# Editing a minibinder against cytidine deaminase

Target, cytidine deaminase: MAQMPINLAPRPSTGEPLEPAQIEKLILLGQEAKKFAYCPYSNFPVGAALLTLDGKIFSGCNIENASYPLGTCAERTAIQKAISEGYKEFRAIAITSNMKNDFIAPCGACRQVMREFGKHWYVYMTKEDGTYDVRTVHELLPASFGPDDLHKTK

Starting minibinder: GISDAFDELLEALDNGKSADELIEINRDLRRVSAEIDPEFFYKKIDLFRQLTLLIVEYGLEGPSFEEHYNKAKPKAEQIKSLYDNQ

The predicted pose of the binder on its target:
């Protein structure tokens, strides 16, 4: 690492959009993660693939529970995996489902979880065919409360 | 049609189009396939995804283009043949 300087391949900023190949790869990885969903109650499998600023990818799927409030969405599963390995800066997340006619959107709770880690990273909301709509976290949760707002208590 | 969209991708592969061009042509192939024959497209969706992976790995890896090209072309031909013979 010390002899492979970051300046050979400059680290992208959190607001920089992905190249087409990166987008396609992230969506494909989310589609693979979807195959492992544990969703006996909804029968609605969801997959997510999270790209960190360092280029690492963490995938997750929804994990339901008989006590419905204990269920964990695919996005949160991916984020928890990344955090548990020490990656706290995110560039993009792709969300996949079997919906053919609508882009899958994260629920409000998952938008708040995403917001904790920044406003300007990208959420790729997909259809089963791999087409997508893209928004920043800020666009999905405007006027949101986050860590920066806690500093304002003084 | 769908066969024409596959022919466009196969021609682009033969002509050594850039990774970005191949990605766009393959995206159009998926769009046309889902629009014209959704039953076929969704029944074979994992094959379309495998083709997409082969094409995007070329764009990400660069130096391995010949290997991915040698796999992408037969995969495209496989899916086209399945469509043409249904």
């Amino acid at each position: 690492m010390a002899q492979m300087p970051i300046n050979l391949a400059p680290r992208p900023s959190t607001g920089e959009p992905l190249e087409p190949a990166q987008i396609e790869k992230l969506i494909l990885l989310g589609q693979e993660a979807k195959k492992f969903a544990y969703c006996p109650y909804s029968n609605f499998p969801v997959g997510a693939a999270l790209l960190t600023l360092d280029g690492k990818i963490f995938s997750g799927c929804n994990i339901e529970n008989a006590s419905y409030p204990l269920g964990t969405c695919a996005e949160r599963t991916a984020i928890q995996k990344a955090i548990s390995e020490g990656y706290k800066e995110f560039r993009a997340i792709a969300i996949t489902s079997n919906m053919k006619n609508d882009f899958i959107a994260p629920c409000g709770a998952c938008r708040q979880v995403m917001r904790e880690f920044g406003k300007h990273w990208y959420v790729y909301m997909t259809k089963e065919d791999g087409t997508y709509d893209v928004r920043t976290v800020h666009e999905l949760l405007p006027a949101s409360f986050g860590p920066d707002d806690l500093h304002k208590t003084k | 049609g769908i066969s024409d969209a596959f022919d466009e991708l196969l021609e682009a592969l033969d002509n050594g189009k850039s990774a970005d061009e191949l990605i766009e042509i393959n995206r159009d192939l998926r769009r046309v396939s889902a629009e014209i024959d959704p039953e076929f497209f969704y029944k074979k969706i994992d094959l379309f995804r495998q083709l997409t992976l082969l094409i995007v790995e070329y764009g990400l890896e660069g130096p391995s283009f010949e290997e991915h090209y040698n796999k992408a072309k037969p995969k495209a031909e496989q899916i086209k043949s399945l469509y043409d013979n249904q």

All structures and effects on binding described here were predicted by computation, not measured.

## 1. V56L and E57W

With V56L and E57W, predicted binding was sharply reduced from the starting design. On binder helix 3, Val56 had rested against target Glu24, and Glu57 had formed a salt bridge with target Lys25. The mutant could not be placed reliably on the target. Added bulk or the lost charge pair might explain that, and the start remained the working design.

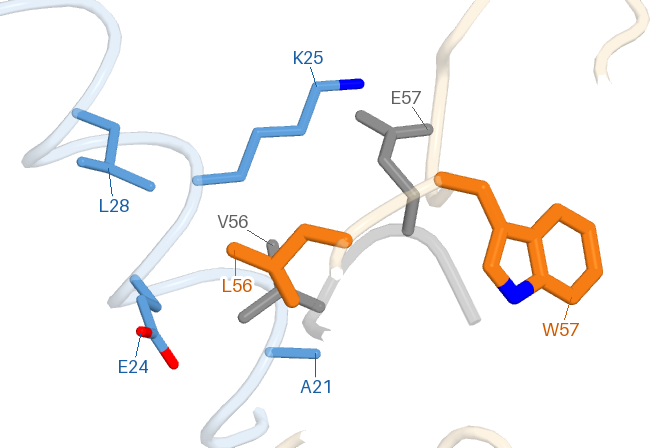
V56L and E57W near target Ala21, Glu24, Lys25 and Leu28, with old side chains gray, new ones orange and target residues blue. Each close-up shows one of several predicted models, with close polar atoms joined by dashes; the discussion ignores those that don't recur across predictions.

## 2. I23Q and L53I

The mutant carrying I23Q and L53I scored far below the working design. Binder Ile23, on helix 2, had covered target Pro20 and Ala21, while Leu53, on helix 3, lay against target Lys25 and Leu28. No dependable complex emerged. Polar glutamine may suit the proline and alanine patch poorly, though isoleucine's different branching could also have mattered.

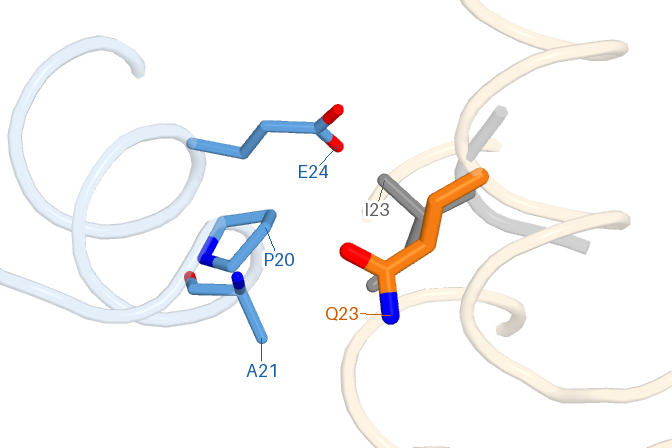
I23Q beside target Pro20, Ala21 and Glu24.

## 3. Y42Q and R49N

Together, Y42Q and R49N on helix 3 were computed to be strongly unfavorable. Binder Tyr42 had contacted target Lys100 and Glu128. Binder Arg49 had stretched across target Leu28 and Gln31, hydrogen bonding to Gln31 and the Glu128 backbone despite the nearby positive charge of target Lys34. The mutant's placement was uncertain, but asparagine is probably too short to span those partners.

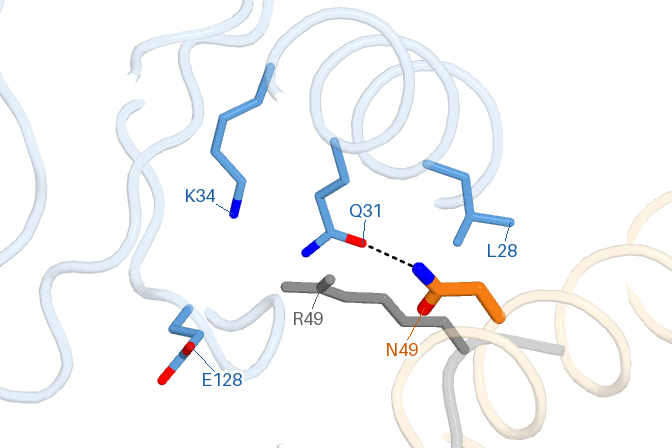
R49N among target Leu28, Gln31, Lys34 and Glu128.

## 4. A34S and L53A

A34S and L53A improved predicted binding, and both entered the working design. On helix 2, Ser34 only grazed target Asp129, as alanine had. Binder Ala53 gave up leucine's packing against target Lys25 and Leu28, keeping just a light touch on Leu28. Target Lys25 now met binder Val56 and lost its salt bridge to binder Glu57. The smaller residue at 53 may have let the helices settle differently, but neither edit was tested alone.

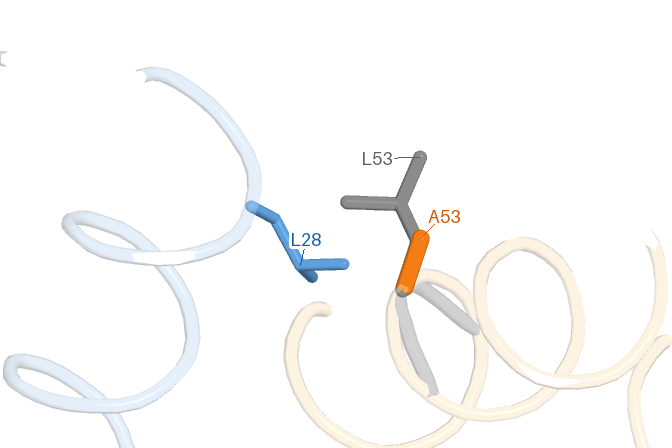
L53A near target Leu28, with the old binder laid onto the new pose.

## 5. R30Y and A53F

Introducing R30Y and A53F greatly reduced predicted binding. Arg30, on binder helix 2, had made a salt bridge with target Glu24 and a hydrogen bond to the backbone of target Asp129, while binder Ala53 skimmed target Leu28. The mutant had no credible bound arrangement. Tyrosine cannot supply the salt bridge, and phenylalanine may have crowded the interface.

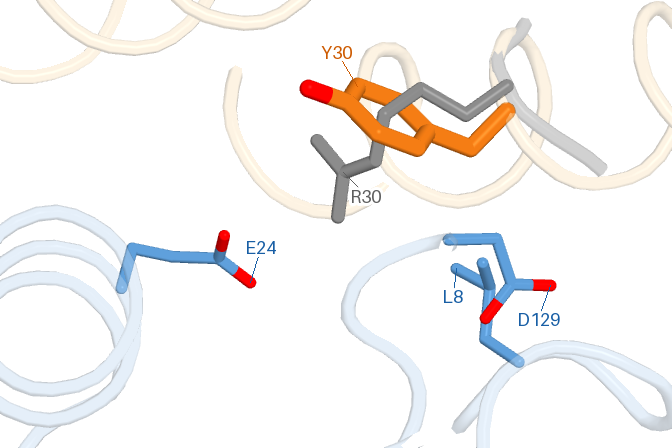
R30Y overlaid on the earlier pose, with target Leu8, Glu24 and Asp129.

## 6. R30V, D46E and R49Q

R30V, D46E and R49Q gave a mutant that scored far below the working design. Asp46, on binder helix 3, had scarcely reached target Lys35, whereas the arginines had bonded to target Glu24, Gln31 and the backbone of Glu128 and Asp129. Losing these long hydrogen bond donors seems the likelier cause, although the new complex was too uncertain to interpret.

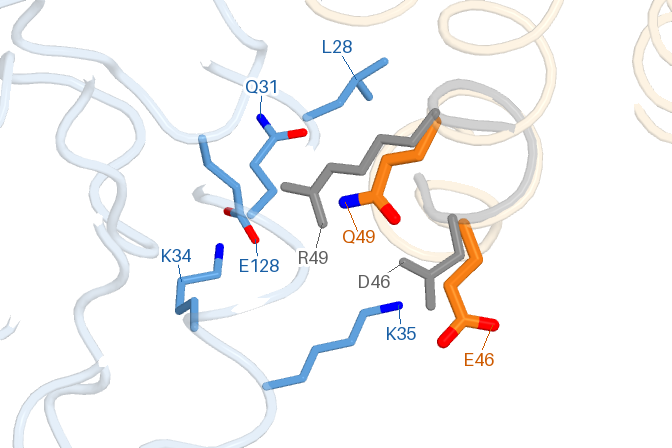
R49Q and D46E overlaid on the earlier pose, with target Leu28, Gln31, Lys34, Lys35 and Glu128.

## 7. R30N, F41T and Y42D

The combination of R30N, F41T and Y42D was computed to be highly unfavorable. Besides removing Arg30, it took away the helix 3 rings that had leaned on target Asp129 (Phe41) and on target Lys100 and Glu128 (Tyr42). No clear binding mode was found. An aspartate facing the acidic Glu128 and Asp129 loop would plausibly be repelled.

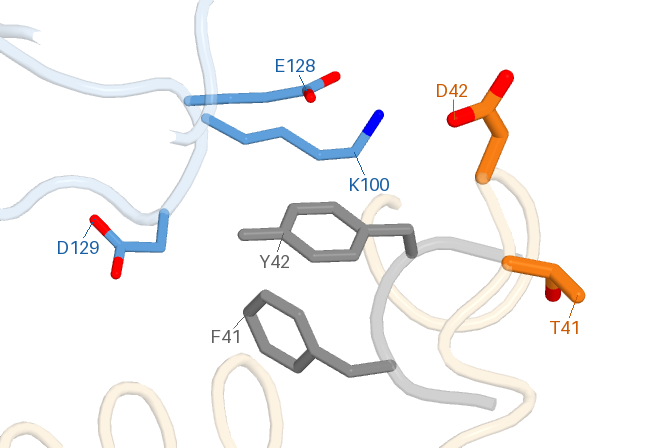
Y42D and F41T overlaid on the earlier pose, with target Lys100, Glu128 and Asp129.

## 8. R31E and E35F

After R31E and E35F on helix 2, predicted binding was much reduced. Neither original residue had touched the target consistently, so lost contacts do not explain why the mutant lacked a reliable placement. Reversing a charge next to binder Arg30 might have made that face less welcoming to the target's acidic groups.

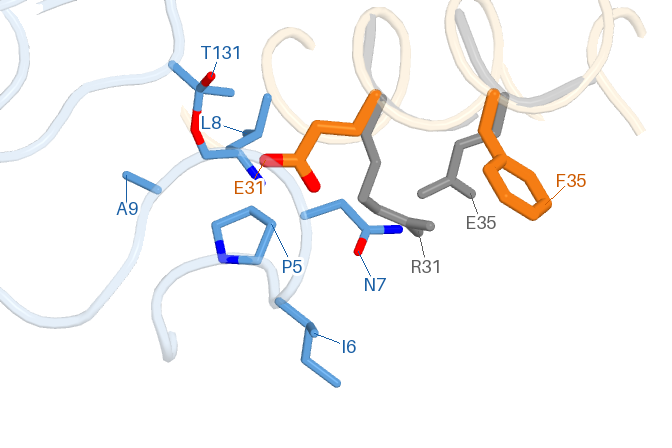
R31E and E35F overlaid on the earlier pose, with target Pro5, Ile6, Asn7, Leu8, Ala9 and Thr131.

## 9. R30L and L60E

R30L paired with L60E scored far below the working design. Leucine at 30 could not reproduce arginine's polar bonds to target Glu24 and Asp129. Leu60, on binder helix 3, had nestled against target Ala21 and Lys25, where a partly buried glutamate might pay for shedding water. The prediction gave no trustworthy complex in which to check this.

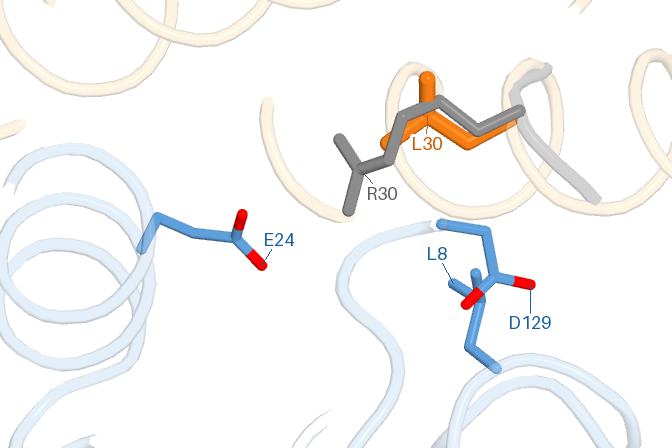
R30L overlaid on the earlier pose, with target Leu8, Glu24 and Asp129.

## 10. L9I, D28N and H68F

L9I, D28N and H68F were computed to be favorable and were carried forward. These positions, on binder helices 1, 2 and 4 respectively, had no persistent target contact before or after. Elsewhere, binder Thr52 lost its contact with target Glu24. The contacts do not explain the gain, which might reflect a subtle change within the helical bundle.

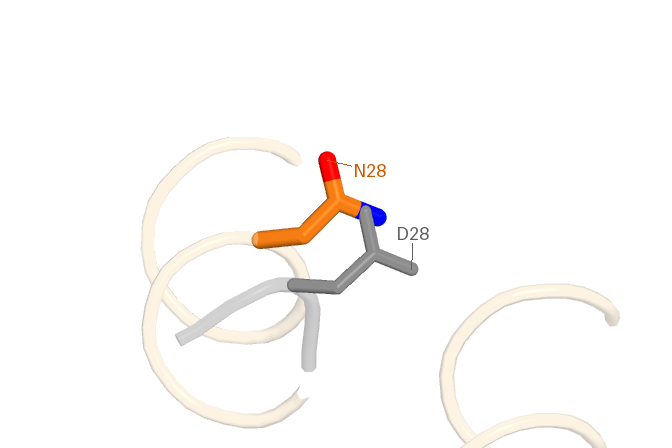
D28N on the binder, with no target residue close enough to draw.

## 11. I45W, R49Y and L60W

Placing I45W, R49Y and L60W along helix 3 strongly reduced predicted binding. Like isoleucine, Trp45 contacted target Glu128, and it added a hydrogen bond to that backbone and contact with target Gln31. Tyr49 kept the interactions with target Leu28 and Gln31 and bonded to the backbone of target Glu128, Asp129 and Gly130. Trp60 retained target Ala21 and Lys25, reached Gln22 and bonded to the Ala21 backbone.

These richer contacts do not account for the result. The large rings may have disturbed the overall fit.

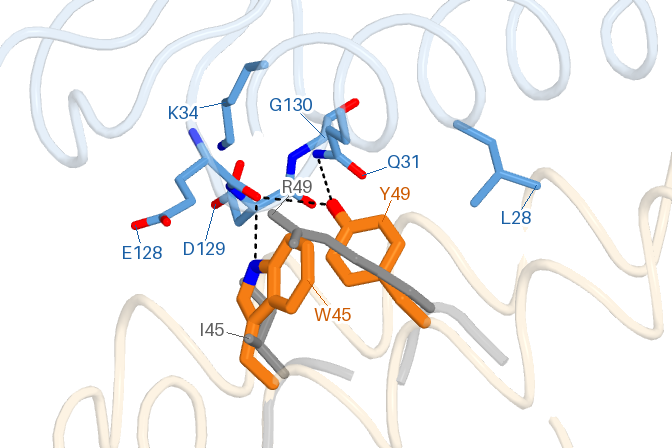
R49Y and I45W against target Leu28, Gln31, Lys34, Glu128, Asp129 and Gly130.

## 12. K44H and K75I

The K44H and K75I mutant scored far below the working design. Neither Lys44 on binder helix 3 nor Lys75 on helix 4 had a lasting target contact, yet the predicted complex became unreliable. The contacts offer no explanation, though both edits removed positive charge from the binder.

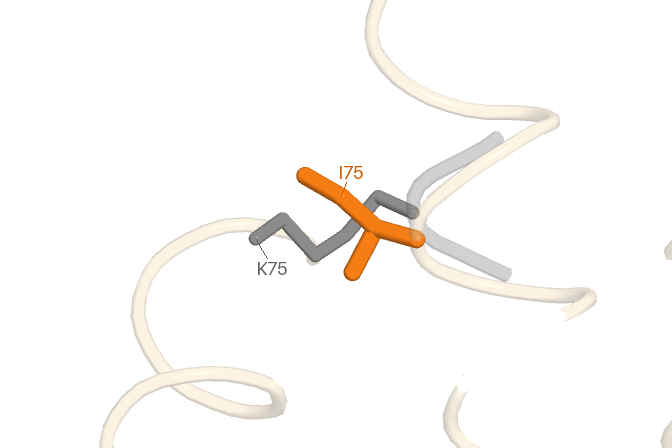
K75I overlaid on the earlier pose, with no target residue close enough to draw.

## 13. R30A and D46H

R30A with D46H was computed to be very unfavorable, leaving no well-defined complex. Binder Asp46 had no regular target partner at this stage, while Arg30 still linked target Glu24 to the Asp129 backbone. Cutting that link is the simpler explanation, but a cost from histidine cannot be excluded.

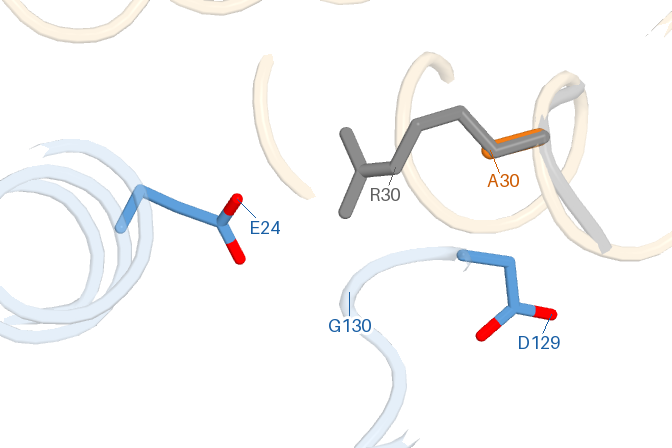
R30A overlaid on the earlier pose, with target Glu24, Asp129 and Gly130.

## 14. I23E, S34P and R49W

With I23E, S34P and R49W, predicted binding was severely reduced. Binder Ile23 had sat against target Pro20, Ala21 and Glu24, and Ser34 by now hydrogen bonded to target Asp129. The mutant could not be positioned with confidence, and each edit was suspect. Glutamate could repel target Glu24, proline could distort helix 2, and tryptophan might not reproduce Arg49's bonds to target Gln31 and Glu128.

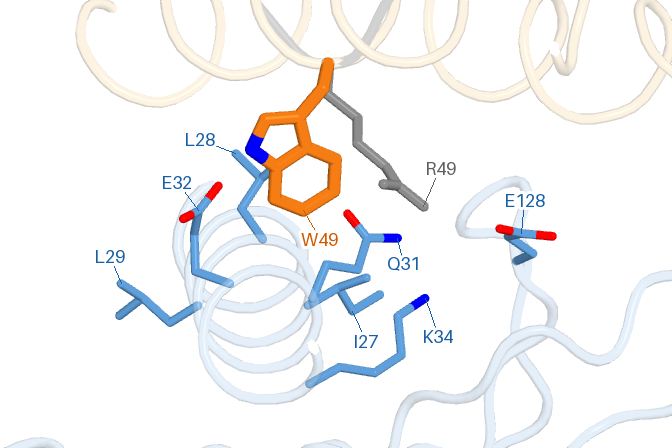
R49W overlaid on the earlier pose, with target residues including Leu28, Gln31, Lys34 and Glu128.

## 15. R27K and Y42R

The mutant with R27K and Y42R scored above the working design and replaced it. On binder helix 2, Arg27 had formed a salt bridge with target Glu24 and a hydrogen bond with target Tyr132; Lys27 instead rested on target Thr131. Binder Arg42 dropped tyrosine's contact with target Lys100 but stayed against Glu128, now with a salt bridge.

Binder Asp46 also regained its starting salt bridge to target Lys35, while Ser34 lost its hydrogen bond to target Asp129. Better charge matching at the acidic loop may have outweighed the losses, although the edits' contributions cannot be separated.

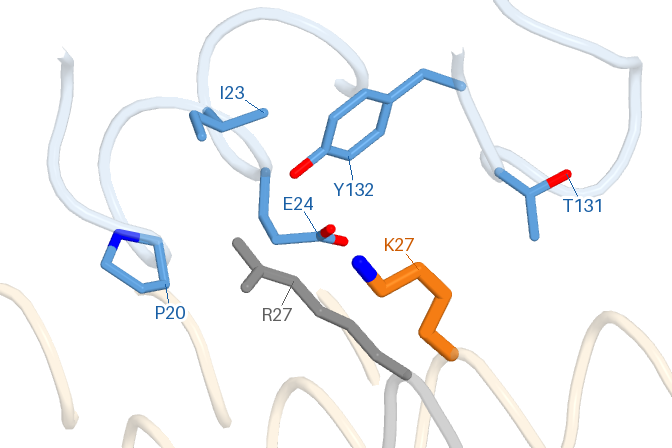
R27K near target Pro20, Ile23, Glu24, Thr131 and Tyr132.

## 16. I45R, R49M and L60I

I45R, R49M and L60I were computed to be strongly unfavorable, and the binder took a different position. Arg45 met target Phe36 where isoleucine had met Glu128. Met49 lay against target Leu29, Glu32, Ala33 and Phe36, without arginine's hydrogen bonds. Ile60 left target Ala21 and touched Gln22, Lys25, Leu26 and Leu51. The shift suggests that the original side chains helped hold helix 3 in register.

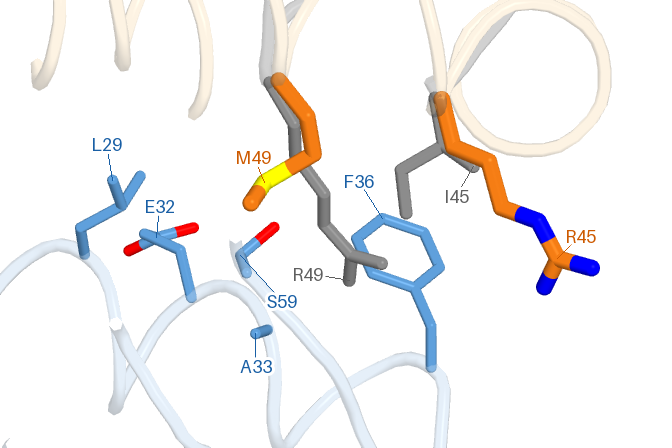
R49M and I45R near target Leu29, Glu32, Ala33 and Phe36, with the old binder laid onto the new pose.

## 17. R30Y and E61D

R30Y, this time with E61D, greatly reduced predicted binding. Glu61, in a binder loop, had no stable target contact, and aspartate preserved its charge. The absence of a convincing complex therefore points toward the loss of Arg30's bonds to target Glu24 and Asp129, without proving it.

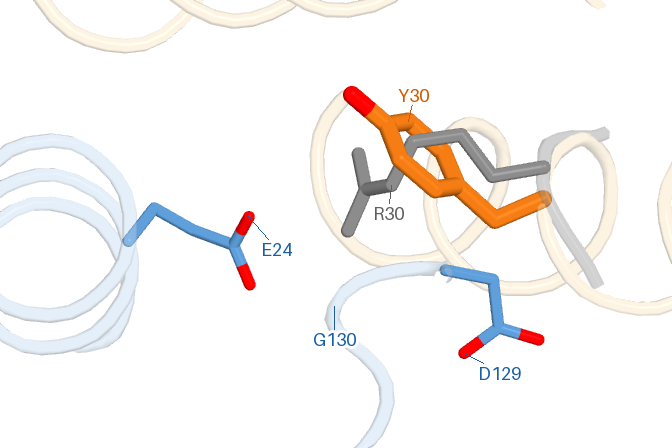
R30Y overlaid on the earlier pose, with target Glu24, Asp129 and Gly130.

## 18. I23H and P63M

Combining I23H and P63M produced a mutant that scored far below the working design. Binder His23 touched target Pro20, Ala21 and Glu24 just as isoleucine had, and binder loop position 63 stayed out of steady contact. The contacts leave the drop unexplained; histidine's polarity or a looser loop without proline could be responsible.

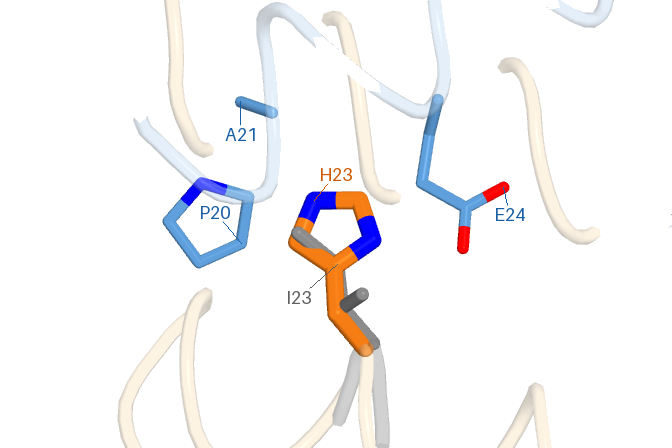
I23H against target Pro20, Ala21 and Glu24.

## 19. R31N and S34Q

R31N and S34Q were computed to be highly unfavorable. Binder Arg31 had only brushed target Asp129 and Thr131, while Ser34 sat against Asp129. The mutant's binding mode was unresolved. Glutamine may have been too large for that spot, and losing a positive charge near the acidic loop may have added to the cost.

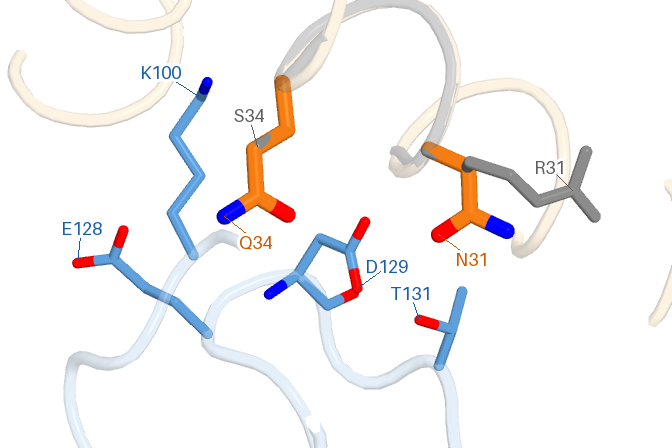
R31N and S34Q overlaid on the earlier pose, with target Lys100, Glu128, Asp129 and Thr131.

## The final design and what the predictions favor

Mutant 15 was the best overall and scored far above the start in predicted binding. It carried L9I, R27K, D28N, A34S, Y42R, L53A and H68F.

Final minibinder: GISDAFDEILEALDNGKSADELIEINKNLRRVSSEIDPEFFRKKIDLFRQLTALIVEYGLEGPSFEEFYNKAKPKAEQIKSLYDNQ

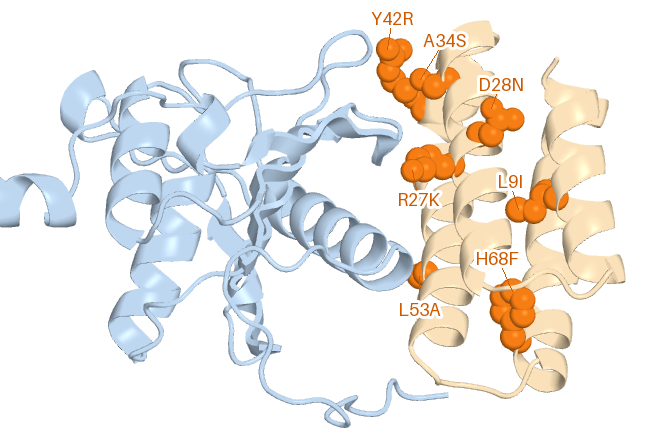
The final complex, with the target pale blue, the binder pale orange and side chains that differ from the start as orange spheres.

The predictions favored a binder whose helices 2 and 3 spanned the target helix from Pro20 to Lys35 and the acidic loop at Glu128 and Asp129. Because edits always came in groups, preferences at single positions are inferences.

Long, positive side chains appeared to carry the polar interface. Binder Arg30 linked target Glu24 to the Asp129 backbone, and Arg49 linked target Gln31 to the Glu128 backbone; every mutant replacing either scored far lower. The best design also paired binder Arg42 with target Glu128, and binder Asp46 with target Lys35.

Around these, the predictions favored moderately sized nonpolar residues: binder Ile23, Val56 and Leu60 along the target helix, and Ile45 beside the Phe41 ring at the loop. Small residues suited binder positions 34 and 53. The results argued against larger aromatics along helix 3, polar replacements at 23 or 60, and acidic groups facing the target's own, and extra contacts alone were no guarantee of better predicted binding.